Designing a minibinder against tail completion protein

Target, tail completion protein: MTRKDLQDALVEETRELLKDVWVKNPAGEETGVKVFPQRLPEISEDDADETKLFPYAIVRLGDSLTEDDNDPWHVTVDWLLGVRDNSVDGQGHIHILTMIERITNRFIAEPWLNKIYRADQRITTALQDEDTYPFYFGGVEITFSIPKTGRRDEYA

Starting binder: QDLIERVKKVMKKMAEDEEEYEELYSIFEEIIEKSGEGNPEAIFALVMQALIIVWLRKKRRKQ

The predicted pose of the binder on its target:
């Protein structure tokens, strides 16, 4: 089990959590959330269509820490969220709030992912919705525990 | 351009003092320099991602 395996599992889970989040692009077409590991892909040099980036959710691996042999690896994960909403009603932040709530509620309700990874109870969120029209951003930070020696004791 | 000025406004609201603002501004400048003449909105997203990471980390430390 590796940090990459955690990231892959979180990307798959995030795609499921956000599958019904739709945001209209500048052309008025409904677009779904694109979920990426670690960073956004490079845009094709001559395809300068920035609408291909938004809406996005990035599952970013952060720092890892372990204190001793009895302590699992603690891996910080950041979800980095971005949407573009050209509406002028001042309510474009709602897409970001929805995404934040889907992610946080999932791990509040069930901290275990794949019976292997466990979300810590501390969840930090951020909403950046001022001065960036038509763009809106947010984030979620959760630390996950990853076992050092494989499986937990299944003798229960 | 207009996106640059918006980033500066966001950084001023995030920062608690001038020293913190200068730190955020340094992150912003490094990203701009490394990005070159790429898509402006992609660069803007990259800057905002970096600022969100700093903000999340700050909130976590405040307990």
């Amino acid at each position: 089990m590796t940090r990459k395996d955690l990231q892959d599992a979180l990307v798959e889970e995030t795609r499921e959590l956000l599958k019904d989040v739709w945001v209209k692009n500048p052309a008025g077409e409904e677009t779904g959330v694109k979920v990426f590991p670690q960073r956004l892909p490079e845009i094709s040099e001559d395809d300068a269509d920035e609408t291909k980036l938004f809406p996005y959710a990035i599952v970013r691996l952060g720092d890892s820490l372990t204190e001793d042999d009895n302590d699992p690896w603690h891996v910080t994960v950041d979800w980095l969220l971005g949407v573009r909403d050209n509406s002028v009603d001042g309510q474009g932040h709602i897409h970001i709030l929805t995404m934040i709530e889907r992610i946080t509620n999932r791990f509040i309700a069930e901290p275990w992912l794949n019976k292997i990874y466990r979300a810590d109870q501390r969840i930090t969120t951020a909403l950046q919705d001022e001065d960036t029209y038509p763009f809106y951003f947010g984030g979620v930070e959760i630390t996950f525990s990853i076992p050092k020696t494989g499986r937990r004791d299944e003798y229960a | 351009q207009d996106l640059i000025e918006r980033v500066k406004k966001v950084m001023k609201k995030m920062a608690e003092d001038e020293e913190e603002y200068e730190e955020l501004y340094s992150i912003f400048e490094e990203i701009i320099e490394k990005s070159g003449e790429g898509n402006p909105e992609a660069i803007f997203a990259l800057v905002m991602q970096a600022l969100i990471i700093v903000w999340l980390r700050k909130k976590r430390r405040k307990q």

All structures and outcomes here are computed predictions, and none comes from a binding experiment.

1. The first design combines p.Ala42Val and p.Arg60Trp in binder helix 3, and is predicted to bind far less strongly than the starting binder, which remains the running best. Ala42 only grazes target Leu53, while valine rests against target Glu50. Arg60 forms a salt bridge with target Glu141 and a backbone hydrogen bond to target Arg122. Tryptophan touches both residues but makes neither bond, a possible cost, though the valine may share the blame.

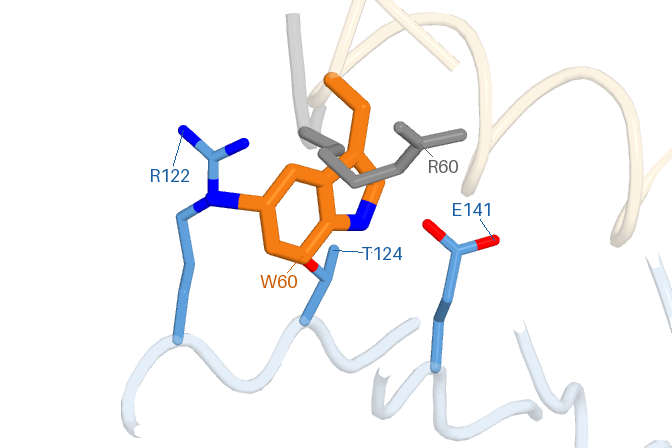
The p.Arg60Trp mutation near target Arg122, Thr124 and Glu141, with the old side chain gray, the new one orange and target residues blue. Dashes in these pictures mark polar contacts in a single prediction; the discussion ignores those that don't recur across predictions.

2. Pairing p.Arg6Met in helix 1 with p.Trp55Leu in helix 3 helps predicted binding. Arg6 lies against target Asp131 and hydrogen-bonds to the backbone of target Tyr133, whereas methionine settles on Thr132 in the same loop. Leu55 keeps tryptophan's contact with target Ala126, so a large ring seems unnecessary there. Binder Asn39 also gains a hydrogen bond to target Glu50. Either mutation could be responsible, and both carry forward in the new running best.

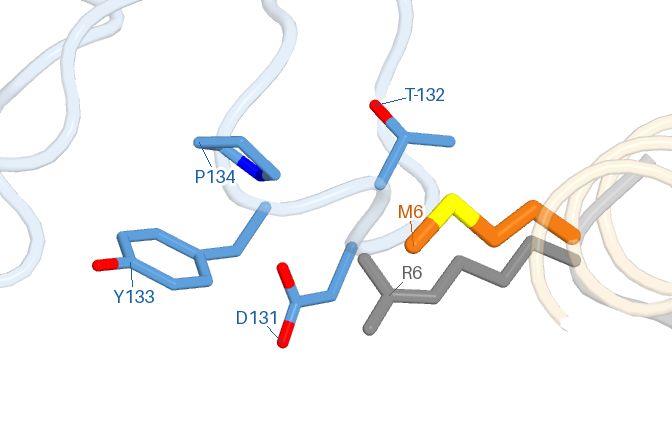
The p.Arg6Met mutation beside target Asp131, Thr132 and Tyr133.

3. If p.Met48Tyr and p.Ile52Val are made in helix 3, the binder is expected to bind much worse, and they are dropped. In the running best, Met48 lies on target Gln128 and Phe137, and Ile52 touches those two plus target Leu80 and Gly138. The variant cannot be placed reliably, so its contacts are unknown. A rigid tyrosine may not fit where flexible methionine does, or valine may leave a gap.

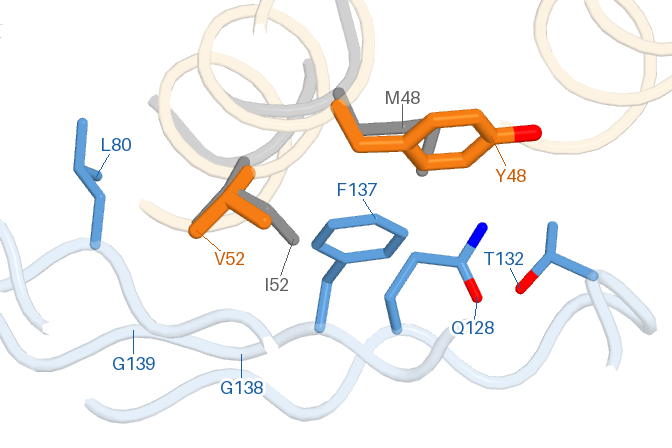
The p.Met48Tyr and p.Ile52Val mutations with target Leu80, Gln128 and Phe137.

4. Combining p.Lys13Arg in helix 1 with p.Ile52Val is likely a wash for predicted binding, so the running best stays. Arginine keeps the positive charge by an acidic target loop, moving the salt bridge from Glu130 to Asp129. Val52 holds on to target Leu80 and Gly138 but no longer reaches Gln128 or Phe137. Since valine is tolerated here, Tyr48 becomes the likelier culprit in design 3.

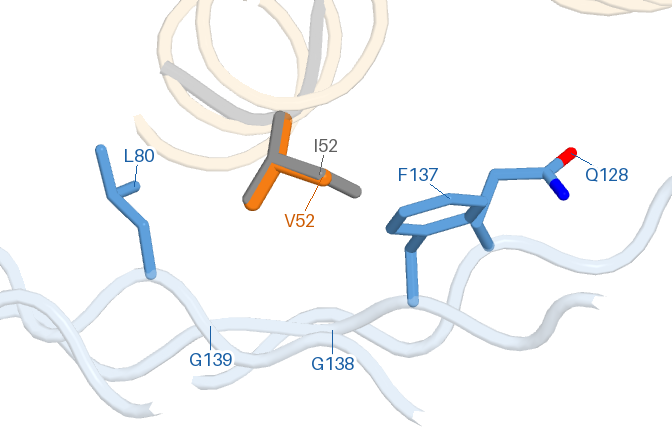
The p.Ile52Val mutation near target Leu80, Gln128, Phe137 and Gly138.

5. Predicted binding with p.Leu55Glu and p.Arg60His, both in helix 3, roughly holds, and neither is kept. Glu55 touches target Ala126 just as leucine does. His60 gives up the salt bridge to target Glu141, but retains the backbone hydrogen bond to target Arg122 and adds another bond to it. The salt bridge therefore looks replaceable, and its loss alone probably doesn't explain design 1.

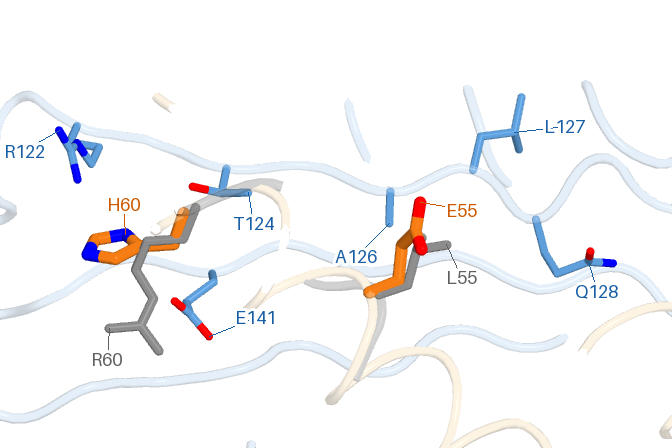
The p.Leu55Glu and p.Arg60His mutations near target Ala126, Arg122 and Glu141.

6. Here's what p.Asn39Arg, in the loop before helix 3, and p.Arg57Asp, within that helix, do: they leave predicted affinity about unchanged. Arg39 trades asparagine's hydrogen bond to target Glu50 for one to the backbone of target Ile43, while the backbones of binder Glu41 and Ala42 pick up Glu50. Asp57 removes a positive charge from beside target Arg60, which sounds useful, but finds no lasting partner. The running best stays.

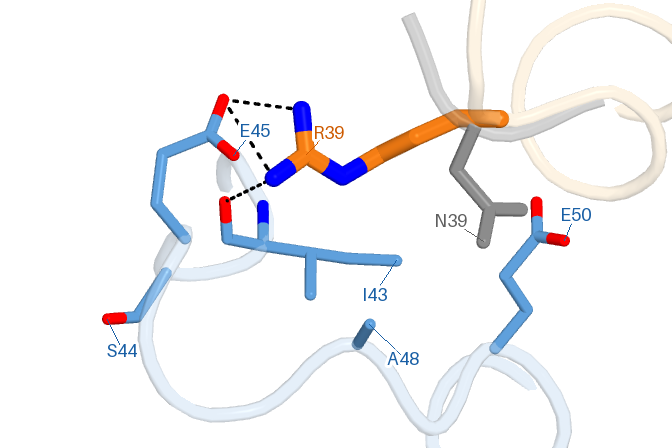
The p.Asn39Arg mutation near target Ile43, Ser44 and Glu50.

7. The variant with p.Lys13Leu in helix 1 and p.Leu56Met in helix 3 is predicted to bind far less strongly than the running best and is discarded. Leu13 cannot make lysine's salt bridge to target Glu130. Leu56 nestles among the target's strands, against Asp78, Thr124, Thr125, Ala126, Gly139, Val140 and Glu141. Methionine keeps all but Thr125. The lost charge or a poorer fit could matter, but these modest differences don't fully explain so large a drop.

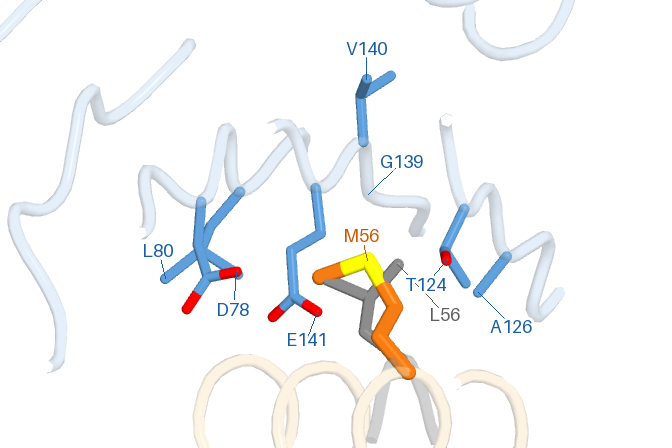
The p.Leu56Met mutation among target Asp78, Thr124, Ala126 and Glu141.

8. Together, p.Leu3Val in helix 1 and p.Leu56Ile in helix 3 badly hurt predicted binding, and neither is kept. Leu3 only brushes target Phe135, so valine has little contact to lose. Ile56 retains just target Gly139 and Glu141, and binder Gln49 loses its hydrogen bond to target Tyr56. Isoleucine branches closer to the backbone than leucine and may not reach into the same space, although an effect of Val3 on the binder's fold cannot be excluded.

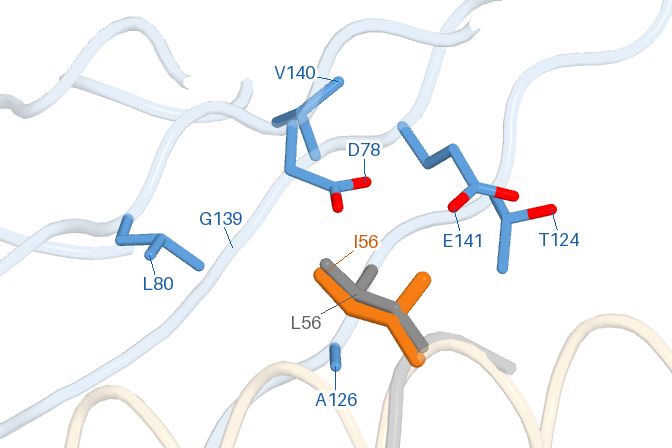
The p.Leu56Ile mutation near target Ala126, Gly139 and Glu141.

9. With p.Ile53Gly and p.Leu56Phe in helix 3, the binder is expected to bind much worse, leaving the running best in place. Ile53 sits on target Arg60 and Leu80, whereas glycine hardly reaches Leu80 and tends to destabilize helices. Phe56 keeps all of leucine's partners and adds target Leu80. Touching more residues need not mean fitting better, but the glycine could also account for the loss.

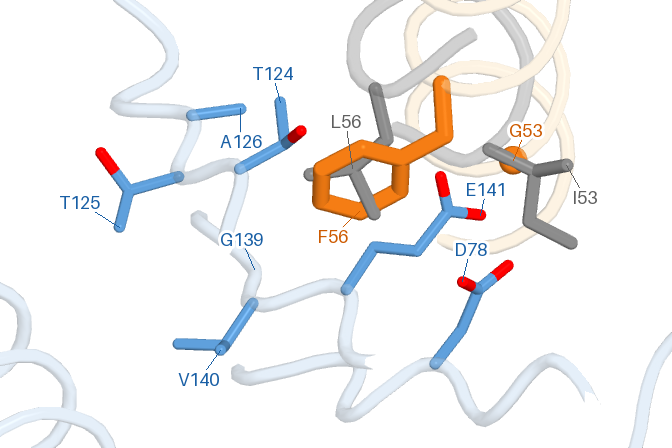
The p.Ile53Gly and p.Leu56Phe mutations near target Asp78, Ala126 and Gly139.

10. Adding p.Met6Lys in helix 1 and p.Ile52Thr in helix 3 likely makes little difference to predicted binding, and neither carries forward. Lys6 stays on target Thr132 and restores the hydrogen bond to the target's Tyr133 backbone. Thr52 keeps target Leu80 and Gly138, loses Phe137 and hydrogen-bonds to Gln128. Position 52 seems to accept a small polar side chain, perhaps because it has a bonding partner within reach.

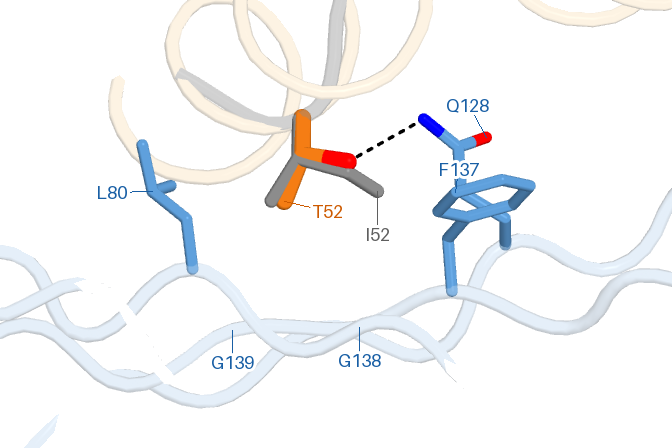
The p.Ile52Thr mutation near target Leu80, Gln128 and Gly138.

11. Predicted binding with p.Glu41Asp and p.Ile52Pro, both in helix 3, worsens sharply, and the pair is dropped. No trustworthy binding arrangement emerges. Glu41 normally forms a salt bridge with target Arg84 and touches target Glu50 and Phe135, and the shorter aspartate might fall short. Proline is the more obvious suspect, because it breaks backbone hydrogen bonding in the middle of the main binding helix, but this design cannot separate the two.

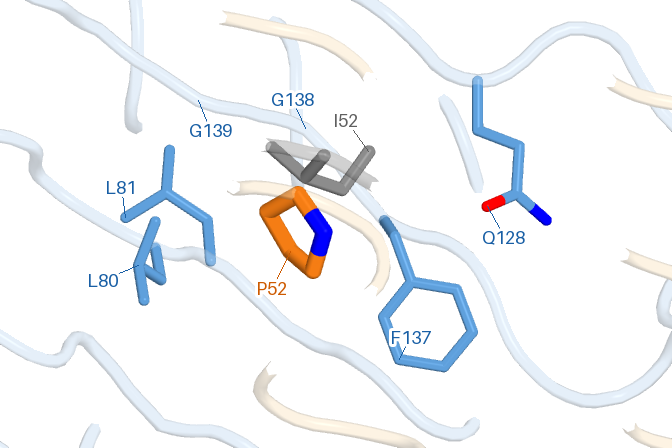
The p.Ile52Pro mutation near target Leu80, Phe137 and Gly138.

12. As for p.Lys13Glu in helix 1 with p.Leu56Tyr in helix 3, they greatly lower predicted affinity and are not kept. The model finds no convincing complex, so any explanation rests on the old contacts. Glu13 would put a negative charge where lysine pairs with target Glu130, and Tyr56 would bring a bulky, polar-tipped ring into leucine's close-fitting site.

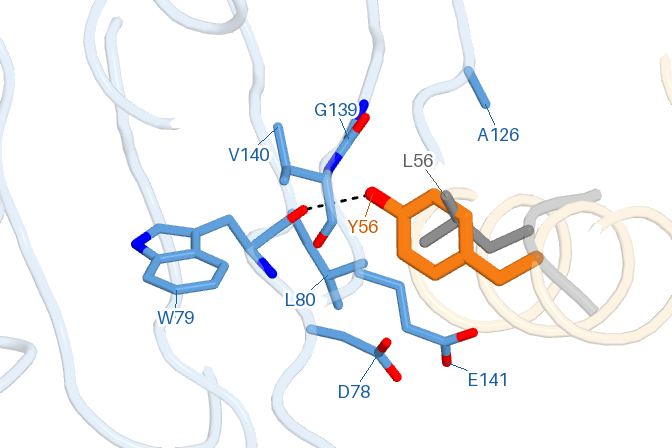
The p.Leu56Tyr mutation near target Asp78, Ala126, Gly139 and Glu141.

13. The variant carrying p.Glu41Arg and p.Phe44Tyr in helix 3 is computed to bind far less strongly than the running best and is set aside. Reversing the charge at 41 swaps one conflict for another: arginine forms a salt bridge with target Glu50 but now faces target Arg84, glutamate's former partner. Tyr44 rests on target Phe135 and Phe137 as phenylalanine does, though its hydroxyl may suit that oily patch poorly.

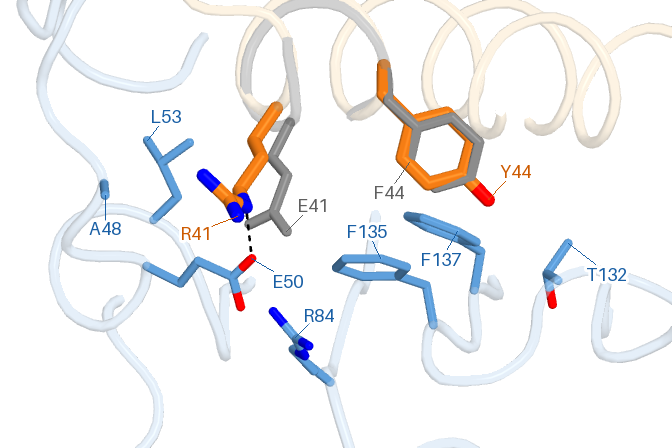
The p.Glu41Arg and p.Phe44Tyr mutations near target Glu50, Arg84, Phe135 and Phe137.

14. The combination of p.Asn39His in the loop and p.Leu56Ala in helix 3 severely hurts predicted binding, so the running best stands. The binder's placement is too uncertain to read contacts from. Asn39 touches target Ile43 and Glu50, but its replacement is tolerated in design 6. That shifts suspicion to Ala56, whose lone methyl group would leave much of leucine's site empty.

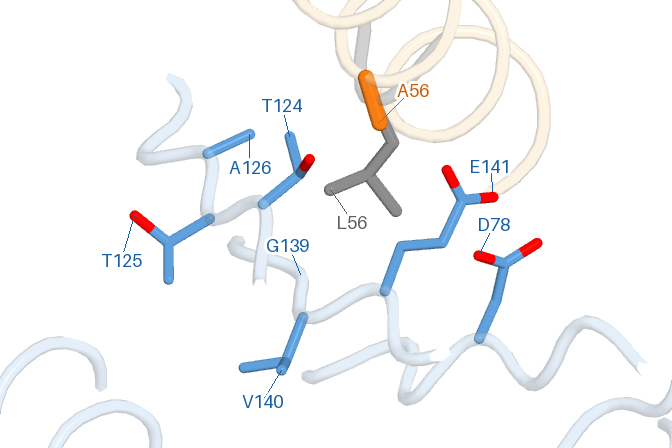
The p.Leu56Ala mutation among target Thr124, Ala126, Gly139 and Glu141.

15. If p.Phe44Tyr and p.Arg60Glu are introduced into helix 3, the binder is predicted to bind much worse, and both are discarded. Again there is no dependable model of the complex. Glu60 would replace attraction to target Glu141 with repulsion, plausibly harsher than the mostly neutral histidine of design 5. Tyr44, at the target's Phe135 and Phe137 patch, also appears in design 13, so it may contribute to both losses.

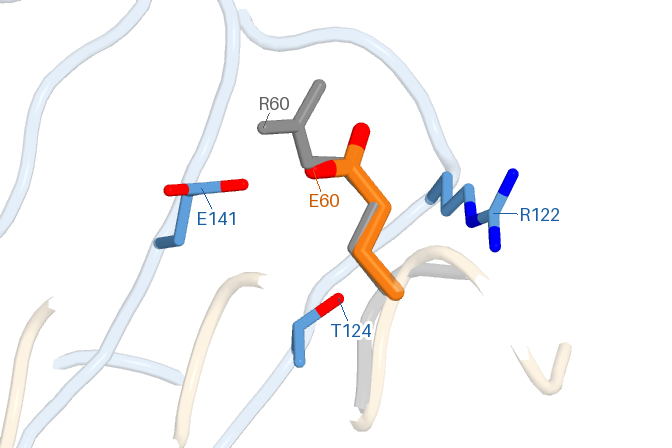
The p.Arg60Glu mutation near target Arg122, Thr124 and Glu141.

16. Pairing p.Gln49Asn with p.Ile52Met in helix 3 is likely an improvement in predicted binding, and this becomes the running best. Asn49 keeps the hydrogen bond to target Tyr56 and the contact with target Leu80, while letting go of target Ile58. Met52 retains all of isoleucine's partners and extends to target Gly139. A longer, flexible side chain may better cover the space left open by the target's two glycines, though the asparagine could also deserve credit.

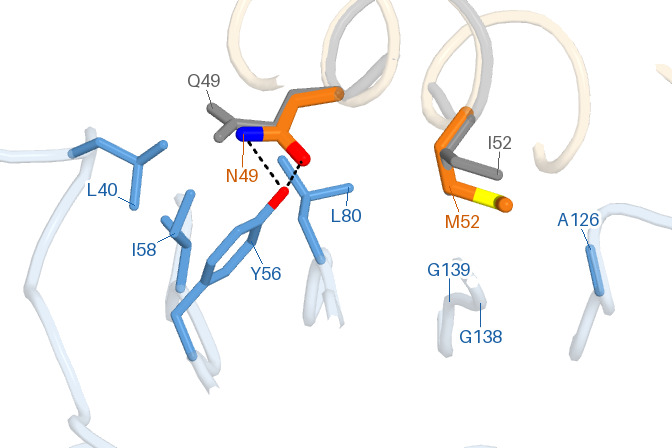
The p.Gln49Asn and p.Ile52Met mutations near target Tyr56, Leu80, Gly138 and Gly139.

The best design overall is design 16, carrying p.Arg6Met, p.Gln49Asn, p.Ile52Met and p.Trp55Leu. It is predicted to bind better than the starting binder, with a confidently modelled interface.

Final binder: QDLIEMVKKVMKKMAEDEEEYEELYSIFEEIIEKSGEGNPEAIFALVMNALMIVLLRKKRRKQ

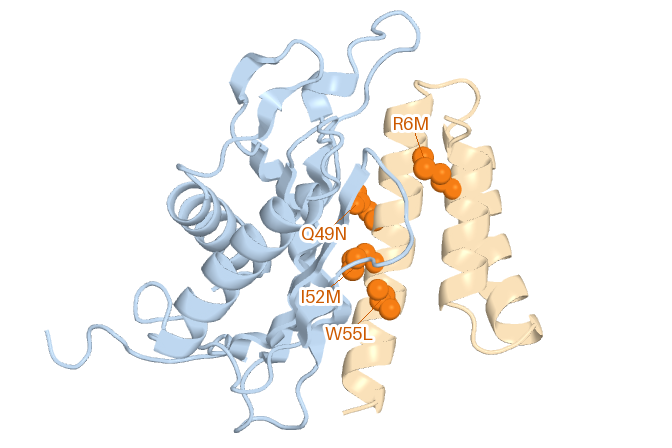
The whole final complex, with the target pale blue, the binder pale orange and side chains that differ from the start shown as orange spheres.

So what does this target want? The predictions favor a largely hydrophobic face on binder helix 3, laid across the target's strands. Phe44 and Met48 cover the area around target Phe137, Met52 and Ile53 meet target Leu80, and Leu56 fills the site by target Ala126 and Gly139. Leucine looks the safest choice at 56, since every design replacing it fares far worse, although each has a second mutation. Position 52 is more forgiving, accepting valine or threonine, with methionine in the best design.

Around that core, the predictions favor glutamate at binder position 41 for target Arg84, an amide at 49 for target Tyr56, and arginine or histidine at 60 near target Arg122 and Glu141. A positive residue at 13 seems prudent beside the acidic loop, though its salt bridge is not evident in the final model. Positions 6, 39, 55 and 57 appear to allow more variety.

The computed losses argue against proline or glycine within the binding helix, tyrosine at 44 or 48, tryptophan at 60, and charge reversals at 13, 41 or 60. All these mutations come in pairs, so each warning is an inference.